How do you grip a pair of helices whose hydrophobic side chains are scattered among charged and polar ones? That is the problem at this site on the nucleotide exchange factor GrpE from Acidobacteriota. A binder has to cover nonpolar surface while leaving the nearby arginines, glutamates and glutamines either a partner or access to water.

Target sequence, possibly a single domain: MSDAGEGLIDAESRIQERMEELERERSERSAGVLTDPEARRAVESLKLARKEFERQLSLTTHELRRRQLTEALAEVDRKLEEAMAKL

Starting nanobody: QVQLVESGGGLVQAGGSLRLSCAASGYTSSIDAMGWYRQAPGKERELVAGIWFSFGIRYYADSVKGRFTISRDNAKNTVYLQMNSLKPEDTAVYYCAASRRDSTEYAYWGQGTQVTVSS

Predicted starting complex, target first:
Amino acid sequence: MSDAGEGLIDAESRIQERMEELERERSERSAGVLTDPEARRAVESLKLARKEFERQLSLTTHELRRRQLTEALAEVDRKLEEAMAKL
Amino acid sequence: QVQLVESGGGLVQAGGSLRLSCAASGYTSSIDAMGWYRQAPGKERELVAGIWFSFGIRYYADSVKGRFTISRDNAKNTVYLQMNSLKPEDTAVYYCAASRRDSTEYAYWGQGTQVTVSS
Repeated sequence: MSDAGEGLIDAESRIQERMEELERERSERSAGVLTDPEARRAVESLKLARKEFERQLSLTTHELRRRQLTEALAEVDRKLEEAMAKL
Repeated sequence: QVQLVESGGGLVQAGGSLRLSCAASGYTSSIDAMGWYRQAPGKERELVAGIWFSFGIRYYADSVKGRFTISRDNAKNTVYLQMNSLKPEDTAVYYCAASRRDSTEYAYWGQGTQVTVSS
């Protein structure tokens, strides 16, 4: 018994989850700010930082430098999560 | 070459504060990050705090978050580590390190400064 509709149901479920996620984020933002241009600027800056750190990480073979960049990437990801929650 | 000179280490009682400084000199134009590592006897060297000049990213190890602050002088060749609420487990040799943007460059290291926190 093949469930061709199961793939469509999964896609609709993911869309619904995304829609609910966006509405929750909107609600949290409206508690204090309708628009947050500072959060938008932060997200863009952090994406650039992540891209640059990933580039440097792919090039270096120096063990301590790689540890340093790995920690920087983890911090960028944490800050991105925080900033994106404010959009 | 780049030379790093650390200062500010010493002996302090638990709960006290110290401020470490690291001045970079020489060919510093390629440096894109500076930070502090520490090593206690018998342990691996660990990154305590770092600052990447591009994008203003700062990192702190979980064990020091909220107690330590890394900052950079506006002149851009000196970084500081303000260490507050010191604990005996913060006892270590603290090394300043600087890194170049190019992946083929070696990290530059200072000679280390001892921090000892007594209970």

All structures and binding effects here come from computation, with nothing measured at the bench. Numbering runs sequentially along each chain, without an antibody scheme. Every mutation is in the nanobody, and each mutant is compared with the template, meaning the best design so far.

## Mutant 1: A33->S

A33 is in CDR1, and its contacts are unknown because the starting nanobody has no reliable docking position. With serine, predicted affinity is higher, and this becomes the template. S33 grazes target R65 and Q68, so a small hydroxyl plausibly suits this polar spot.

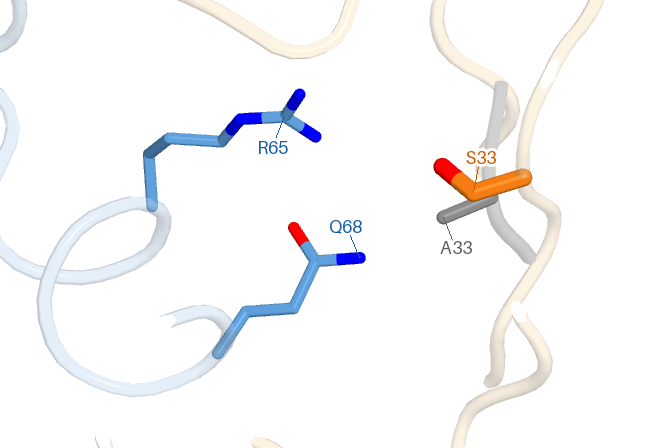
A33->S beside target R65 and Q68, with the old side chain gray, the new one orange and target residues blue. These views use one predicted model apiece and draw its polar contacts as dashes; some don't hold up in repeat predictions, and the text doesn't count them.

## Mutant 2: F55->M

In CDR2, F55 rests against target L48, A49, E52 and F53. The methionine version is predicted to bind worse and is dropped. It cannot be placed reliably, but since methionine is also hydrophobic, the patch may prefer a flat, rigid ring.

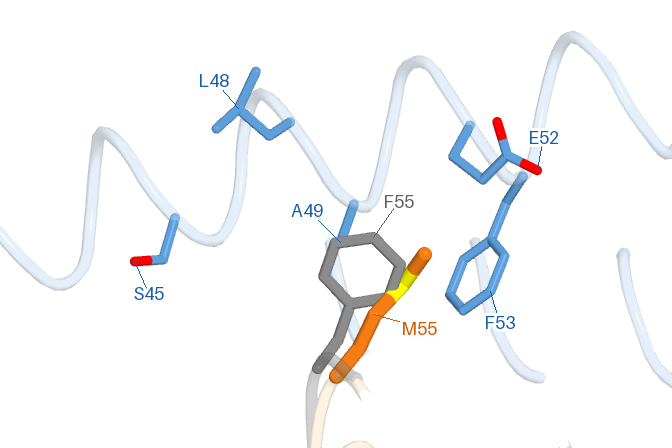
F55->M with target L48, A49, E52 and F53.

## Mutant 3: S33->Q + F55->R + Y59->L

S33 lies near target R65, F55 covers the hydrophobic patch, and CDR2's Y59 lies along target Q68, E71 and A72, hydrogen-bonding to Q68. The combination is a poorer predicted binder, so the template stays. No dependable complex emerges; losing both rings is a plausible cause.

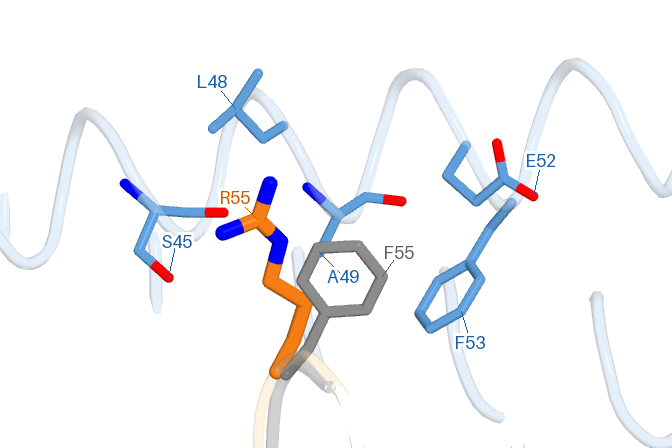
F55->R overlaid on the template's pose, near target L48, A49 and F53.

## Mutant 4: I57->T + Y59->F + S99->G

I57 in CDR2 contacts target F53, E75, V76 and K79, while Y59 and CDR3's S99 hydrogen-bond to target Q68 and R65, respectively. Predicted affinity is far lower, and the set is discarded. The docking is uncertain, though removing those hydroxyls while making position 57 more polar could be costly.

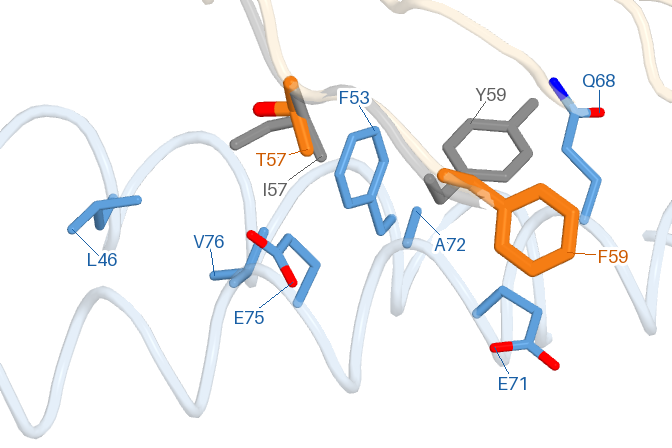
I57->T + Y59->F on the template's pose, with target F53, Q68, A72 and V76.

## Mutant 5: F55->T + R58->S + S103->E

Besides F55 on the hydrophobic patch, this changes R58 (CDR2), which brushes target E75, and S103 (CDR3), which brushes target Q56 and R65. The mutant is expected to be a weaker binder and is not kept. Its contacts are unresolved, but the missing ring is again a suspect.

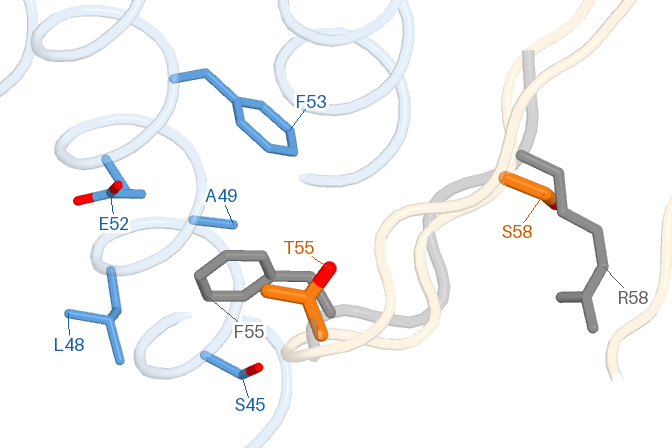
F55->T + R58->S, with target L48, A49, E52 and F53.

## Mutant 6: F55->P + I57->L + R58->E

F55 and I57 both lean on target F53, with R58 at the edge near target E75. Replacing them is predicted to diminish binding, and the template stands. There is no trustworthy pose to inspect, although proline could distort CDR2 as well as cover less surface.

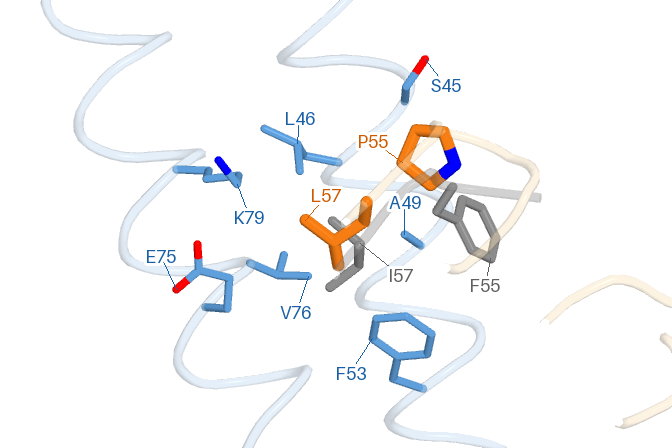
F55->P + I57->L near target A49, F53, E75 and V76.

## Mutant 7: D32->Q + F55->V + I57->L

The same pair on target F53 changes along with D32, a CDR1 residue that just reaches target Q56. This one is predicted to bind worse and is set aside. Its placement is unclear; valine may be too short to stand in for a ring.

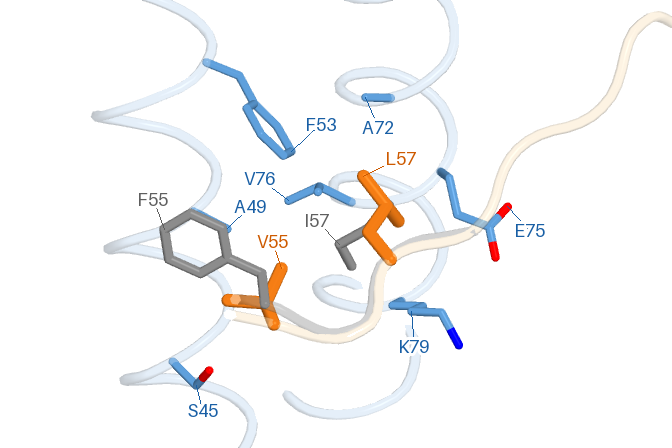
F55->V + I57->L on the template's pose, beside target A49, F53 and V76.

## Mutant 8: W52->Y + F55->W

CDR2's W52 spans target F53, Q56, R65, Q68, L69 and A72, next to the patch under F55. The pair is predicted to boost binding, and both mutations enter the template.

Y52 still meets target F53, Q68 and A72, and adds hydrogen bonds to R65 and Q68. W55 covers target S45, A49, E52 and F53, although binder I57 loses touch with F53. Tyrosine may suit the polar boundary and tryptophan the hydrophobic patch, but their contributions cannot be separated.

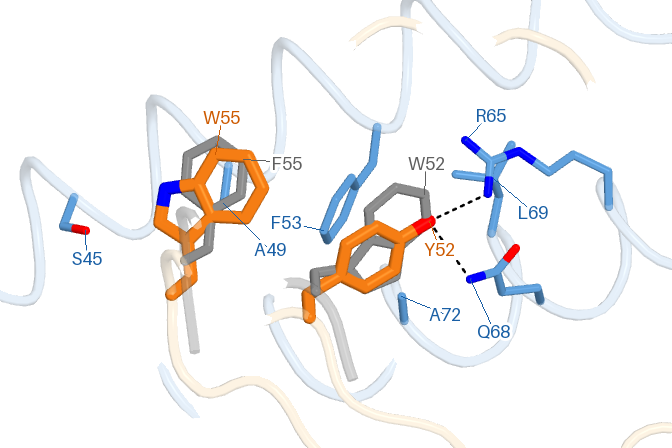
W52->Y + F55->W with target A49, F53, R65 and Q68.

## Mutant 9: Y52->H + R100->K

Y52 touches target F53 and hydrogen-bonds to R65 and Q68, while CDR3's R100 only skims R65. Predicted affinity is lower, so neither mutation stays. Without a reliable structure, one guess is that histidine is too short to reproduce tyrosine's contacts.

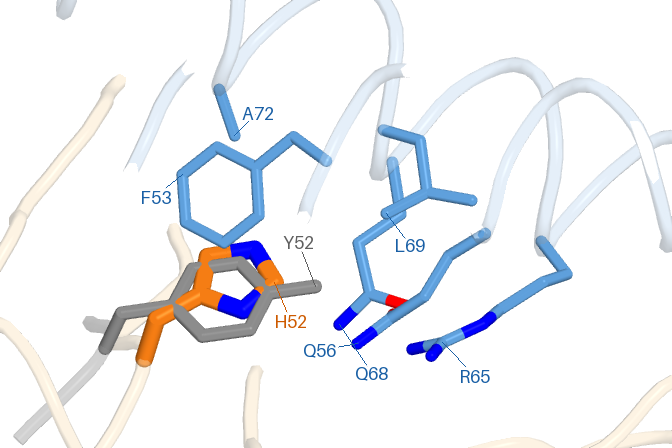
Y52->H among target F53, R65, Q68 and A72.

## Mutant 10: S33->P + Y59->M + S103->T

In this template, S33 and Y59 hydrogen-bond to target Q68, and S103 has a backbone hydrogen bond with target R65. The result is a far better predicted binder and takes over as template.

P33 presses against target R65, M59 lies along Q68, E71 and A72, and T103 only grazes R65. Binder L47, I57 and T104 gain contact with target Q68, F53 and Q56, respectively. Meanwhile, Y52 loses its bond to target R65 and its contact with A72, and W55 leaves target S45. Better overall packing may outweigh the lost hydrogen bonds, though no single mutation can claim the gain.

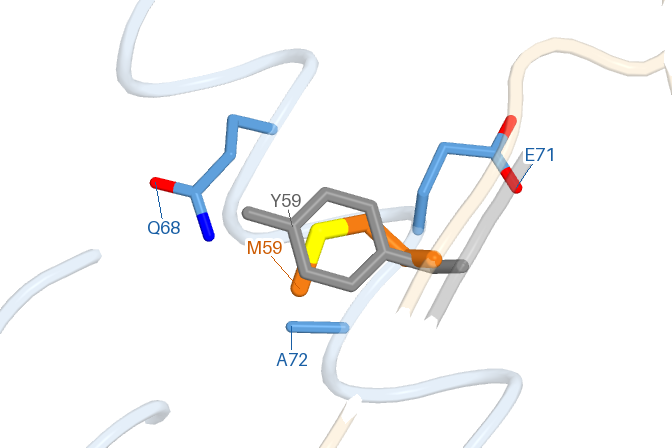
Y59->M against target Q68, E71 and A72.

## Mutant 11: D102->I

D102 in CDR3 makes no persistent contact with the target. Isoleucine here is predicted to bind far worse and is rejected. It finds no steady partner either, but binder S99 loses its hydrogen bond to target R65. The effect looks indirect, perhaps because aspartate supports the loop's shape.

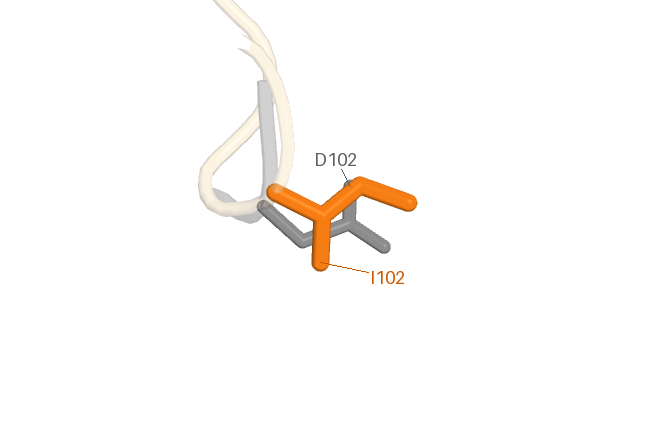
D102->I, with no target residue close enough to draw.

## Mutant 12: R58->K

R58 makes only glancing contact with target E75. Predicted affinity is essentially unchanged, and the template keeps arginine. Lysine brushes E75 in the same way, suggesting that either cation serves, even though binder Y106 loses a hydrogen bond to target Q68.

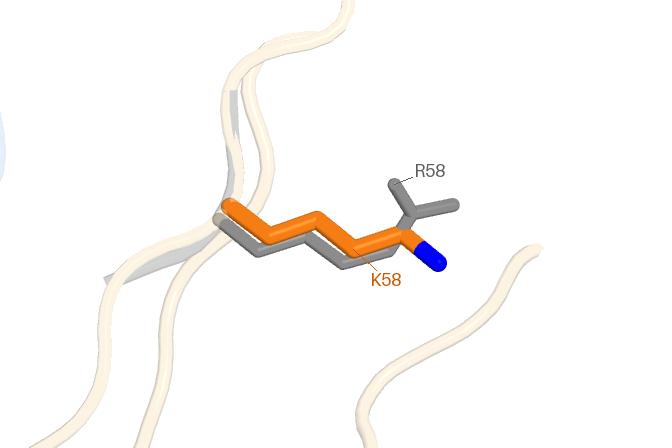
R58->K, with no target residue within drawing range.

## Mutant 13: P33->K + S99->A + E105->Y

These positions surround target R65: P33 packs against it, S99 hydrogen-bonds to it, and CDR3's E105 brushes it. The mutant is expected to be a much weaker binder and is dropped. It docks differently, with K33 bonding to target S45, Y105 on target E38, and A99 lacking a steady contact. Placing lysine beside R65 while removing an acid may disfavor the original pose.

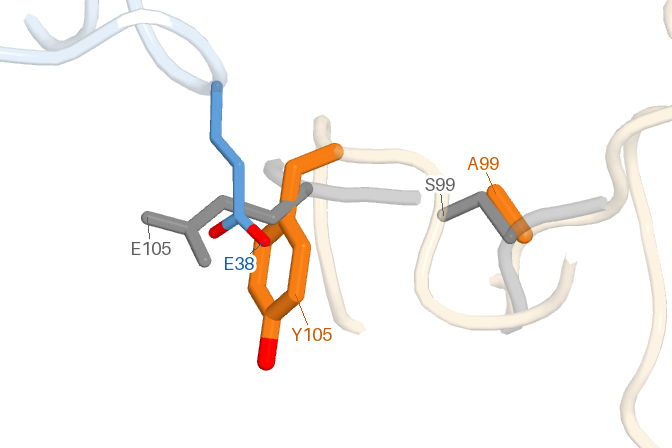
S99->A + E105->Y with target E38, the template overlaid on the mutant's pose.

## Mutant 14: W55->L + T104->S + Y106->D

W55 covers target L48, A49 and F53. In CDR3, T104 meets target Q56 and T60, while Y106 rests on target R65 and hydrogen-bonds to Q68. Predicted affinity falls sharply, leaving the template in place. No convincing pose remains, possibly because side chains shrink in both loops at once.

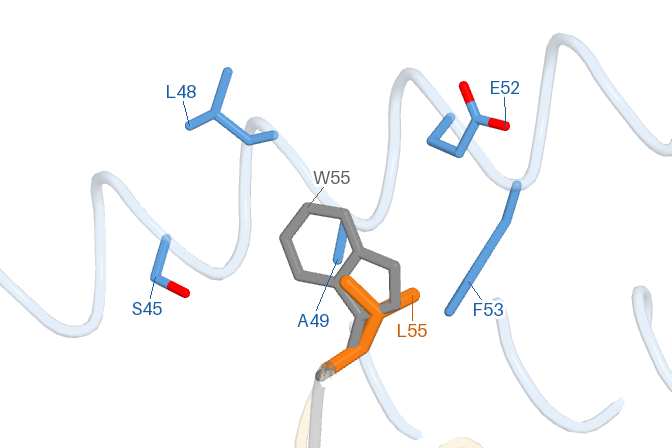
W55->L on the template's pose, with target L48, A49 and F53.

## Mutant 15: T104->D + E105->D

T104 packs against target Q56 and T60, with a backbone hydrogen bond to T60, and E105 skims target R65. The aspartate pair is predicted to diminish binding greatly and is discarded.

D104 keeps the backbone bond but loses the packing, and D105 grazes target T60, T61 and H62. Binder P33, R45 and L47 lose contact with target R65, L64 and Q68, respectively, suggesting that the loosening spreads beyond CDR3.

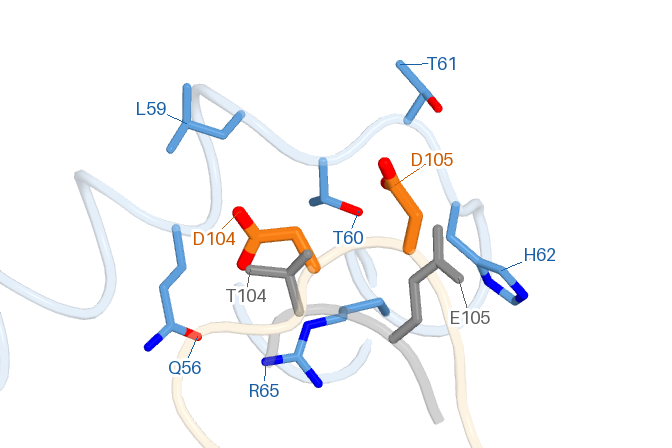
T104->D + E105->D near target Q56, T60, H62 and R65.

## Mutant 16: I57->V + R101->Y

I57 touches target F53, E75, V76 and K79, while CDR3's R101 just reaches target Q56. This is a far poorer predicted binder, so the template holds. V57 no longer reaches K79, Y101 has no steady partner, and binder T104 leaves Q56, though Y52 regains target A72. These modest shifts do not readily explain so large a drop.

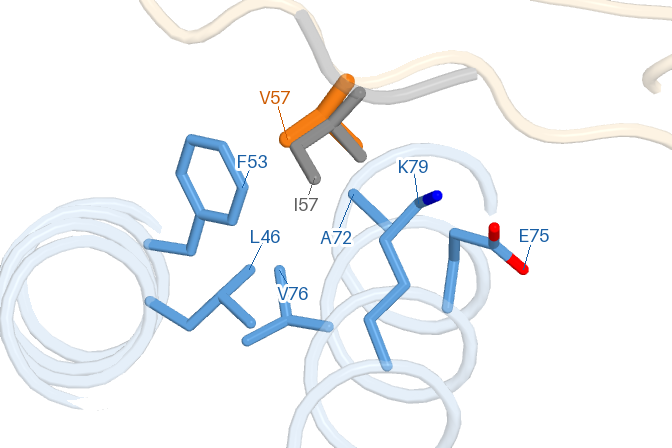
I57->V with target F53, E75, V76 and K79.

## Mutant 17: M59->Y + S99->Y + Y106->Q

M59 lies along target Q68, E71 and A72, S99 hydrogen-bonds to target R65, and Y106 engages both R65 and Q68. The mutant is predicted to bind better and becomes the template.

Y59 restores its hydrogen bond to target Q68, Y99 packs against R65, and Q106 meets target H62. Binder T103 gains a backbone bond with R65. In exchange, P33, Y52 and I57 lose packing against target R65, Q68 and V76, respectively, and D102 sits near the like-charged target E52. The ring at 99 may take over the job of covering R65 from Y106.

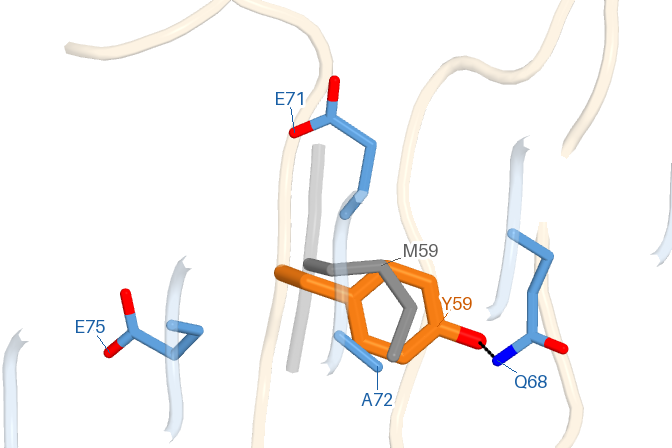
M59->Y beside target Q68, E71, A72 and E75.

## Mutant 18: G56->D + Y59->M + E105->D

G56 (CDR2) and E105 have no steady target contacts here, whereas Y59 packs against and bonds to target Q68. Predicted affinity is lower, and the set is not kept.

M59 holds target E71 and A72 but loses Q68, D105 meets target H62, and D56 stays unengaged. Binder T103 also loses its bond with target R65. These losses may outweigh Y52's renewed packing on Q68 and the separation of binder D62 and D102 from target E71 and E52.

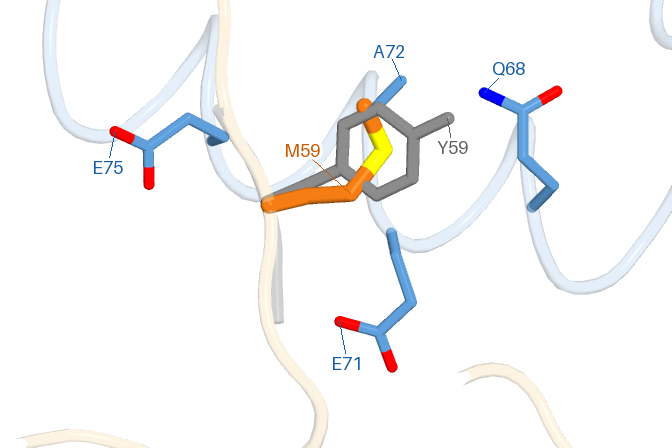
Y59->M with target Q68, E71, A72 and E75.

## Mutant 19: Y59->M + A107->D

Y59, bonded to target Q68, changes together with A107, a CDR3 residue without lasting target contact. The pair is expected to give a weaker binder and is dropped. M59 again loses Q68, T103 loses its bond with target R65, and D107 finds no partner, although Y52 gains packing on Q68 and R101 a backbone bond with target Q56. The repeated pattern suggests that this template prefers tyrosine at 59, but the added aspartates could contribute.

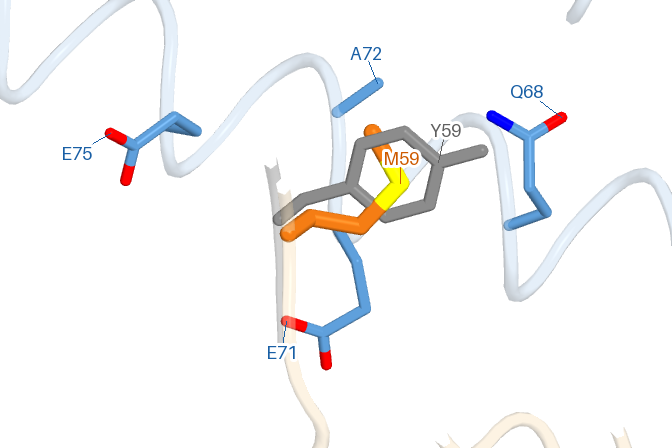
Y59->M alongside target Q68, E71, A72 and E75.

## The resulting design

Mutant 17 is the best overall and is predicted to bind far better than the start, with a confidently modelled interface. It carries A33->P + W52->Y + F55->W + S99->Y + S103->T + Y106->Q.

Its sequence: QVQLVESGGGLVQAGGSLRLSCAASGYTSSIDPMGWYRQAPGKERELVAGIYFSWGIRYYADSVKGRFTISRDNAKNTVYLQMNSLKPEDTAVYYCAAYRRDTTEQAYWGQGTQVTVSS

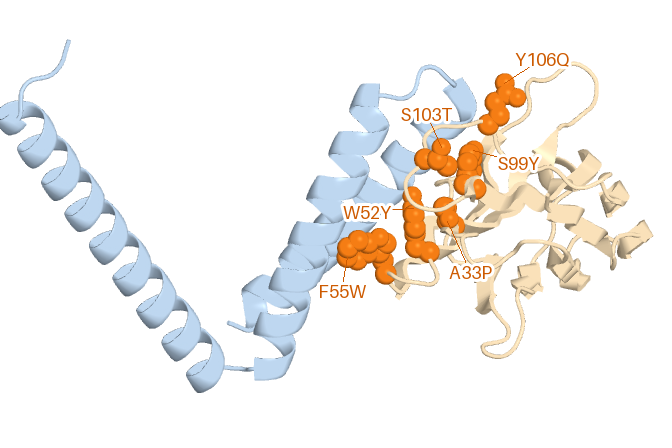
The whole complex, with the target pale blue, the binder pale orange and side chains that differ from the start as orange spheres.

## What this target wants

The predictions favor an aromatic ring at binder position 55 over target L48, A49 and F53, with I57 and Y52 also leaning on F53. Tyrosines at 52 and 59 combine packing with hydrogen bonds to target Q68, although methionine at 59 can work in another background.

Around target R65, the favored combination is a compact residue at 33, a ring at 99 and a backbone hydrogen bond at 103. T104 covers target Q56, L59 and T60, and Q106 meets target H62. The framework takes part too, with Y37, R45 and W109 on target L64, and L47 on target E71.

The predictions argue against nonaromatic residues at 55 and against isoleucine in place of D102, despite that position's lack of packing contacts. Mutants that replace I57 or T104, or introduce an acidic residue, are also consistently poorer predicted binders, though those mutations always come with others, so the individual blame is uncertain.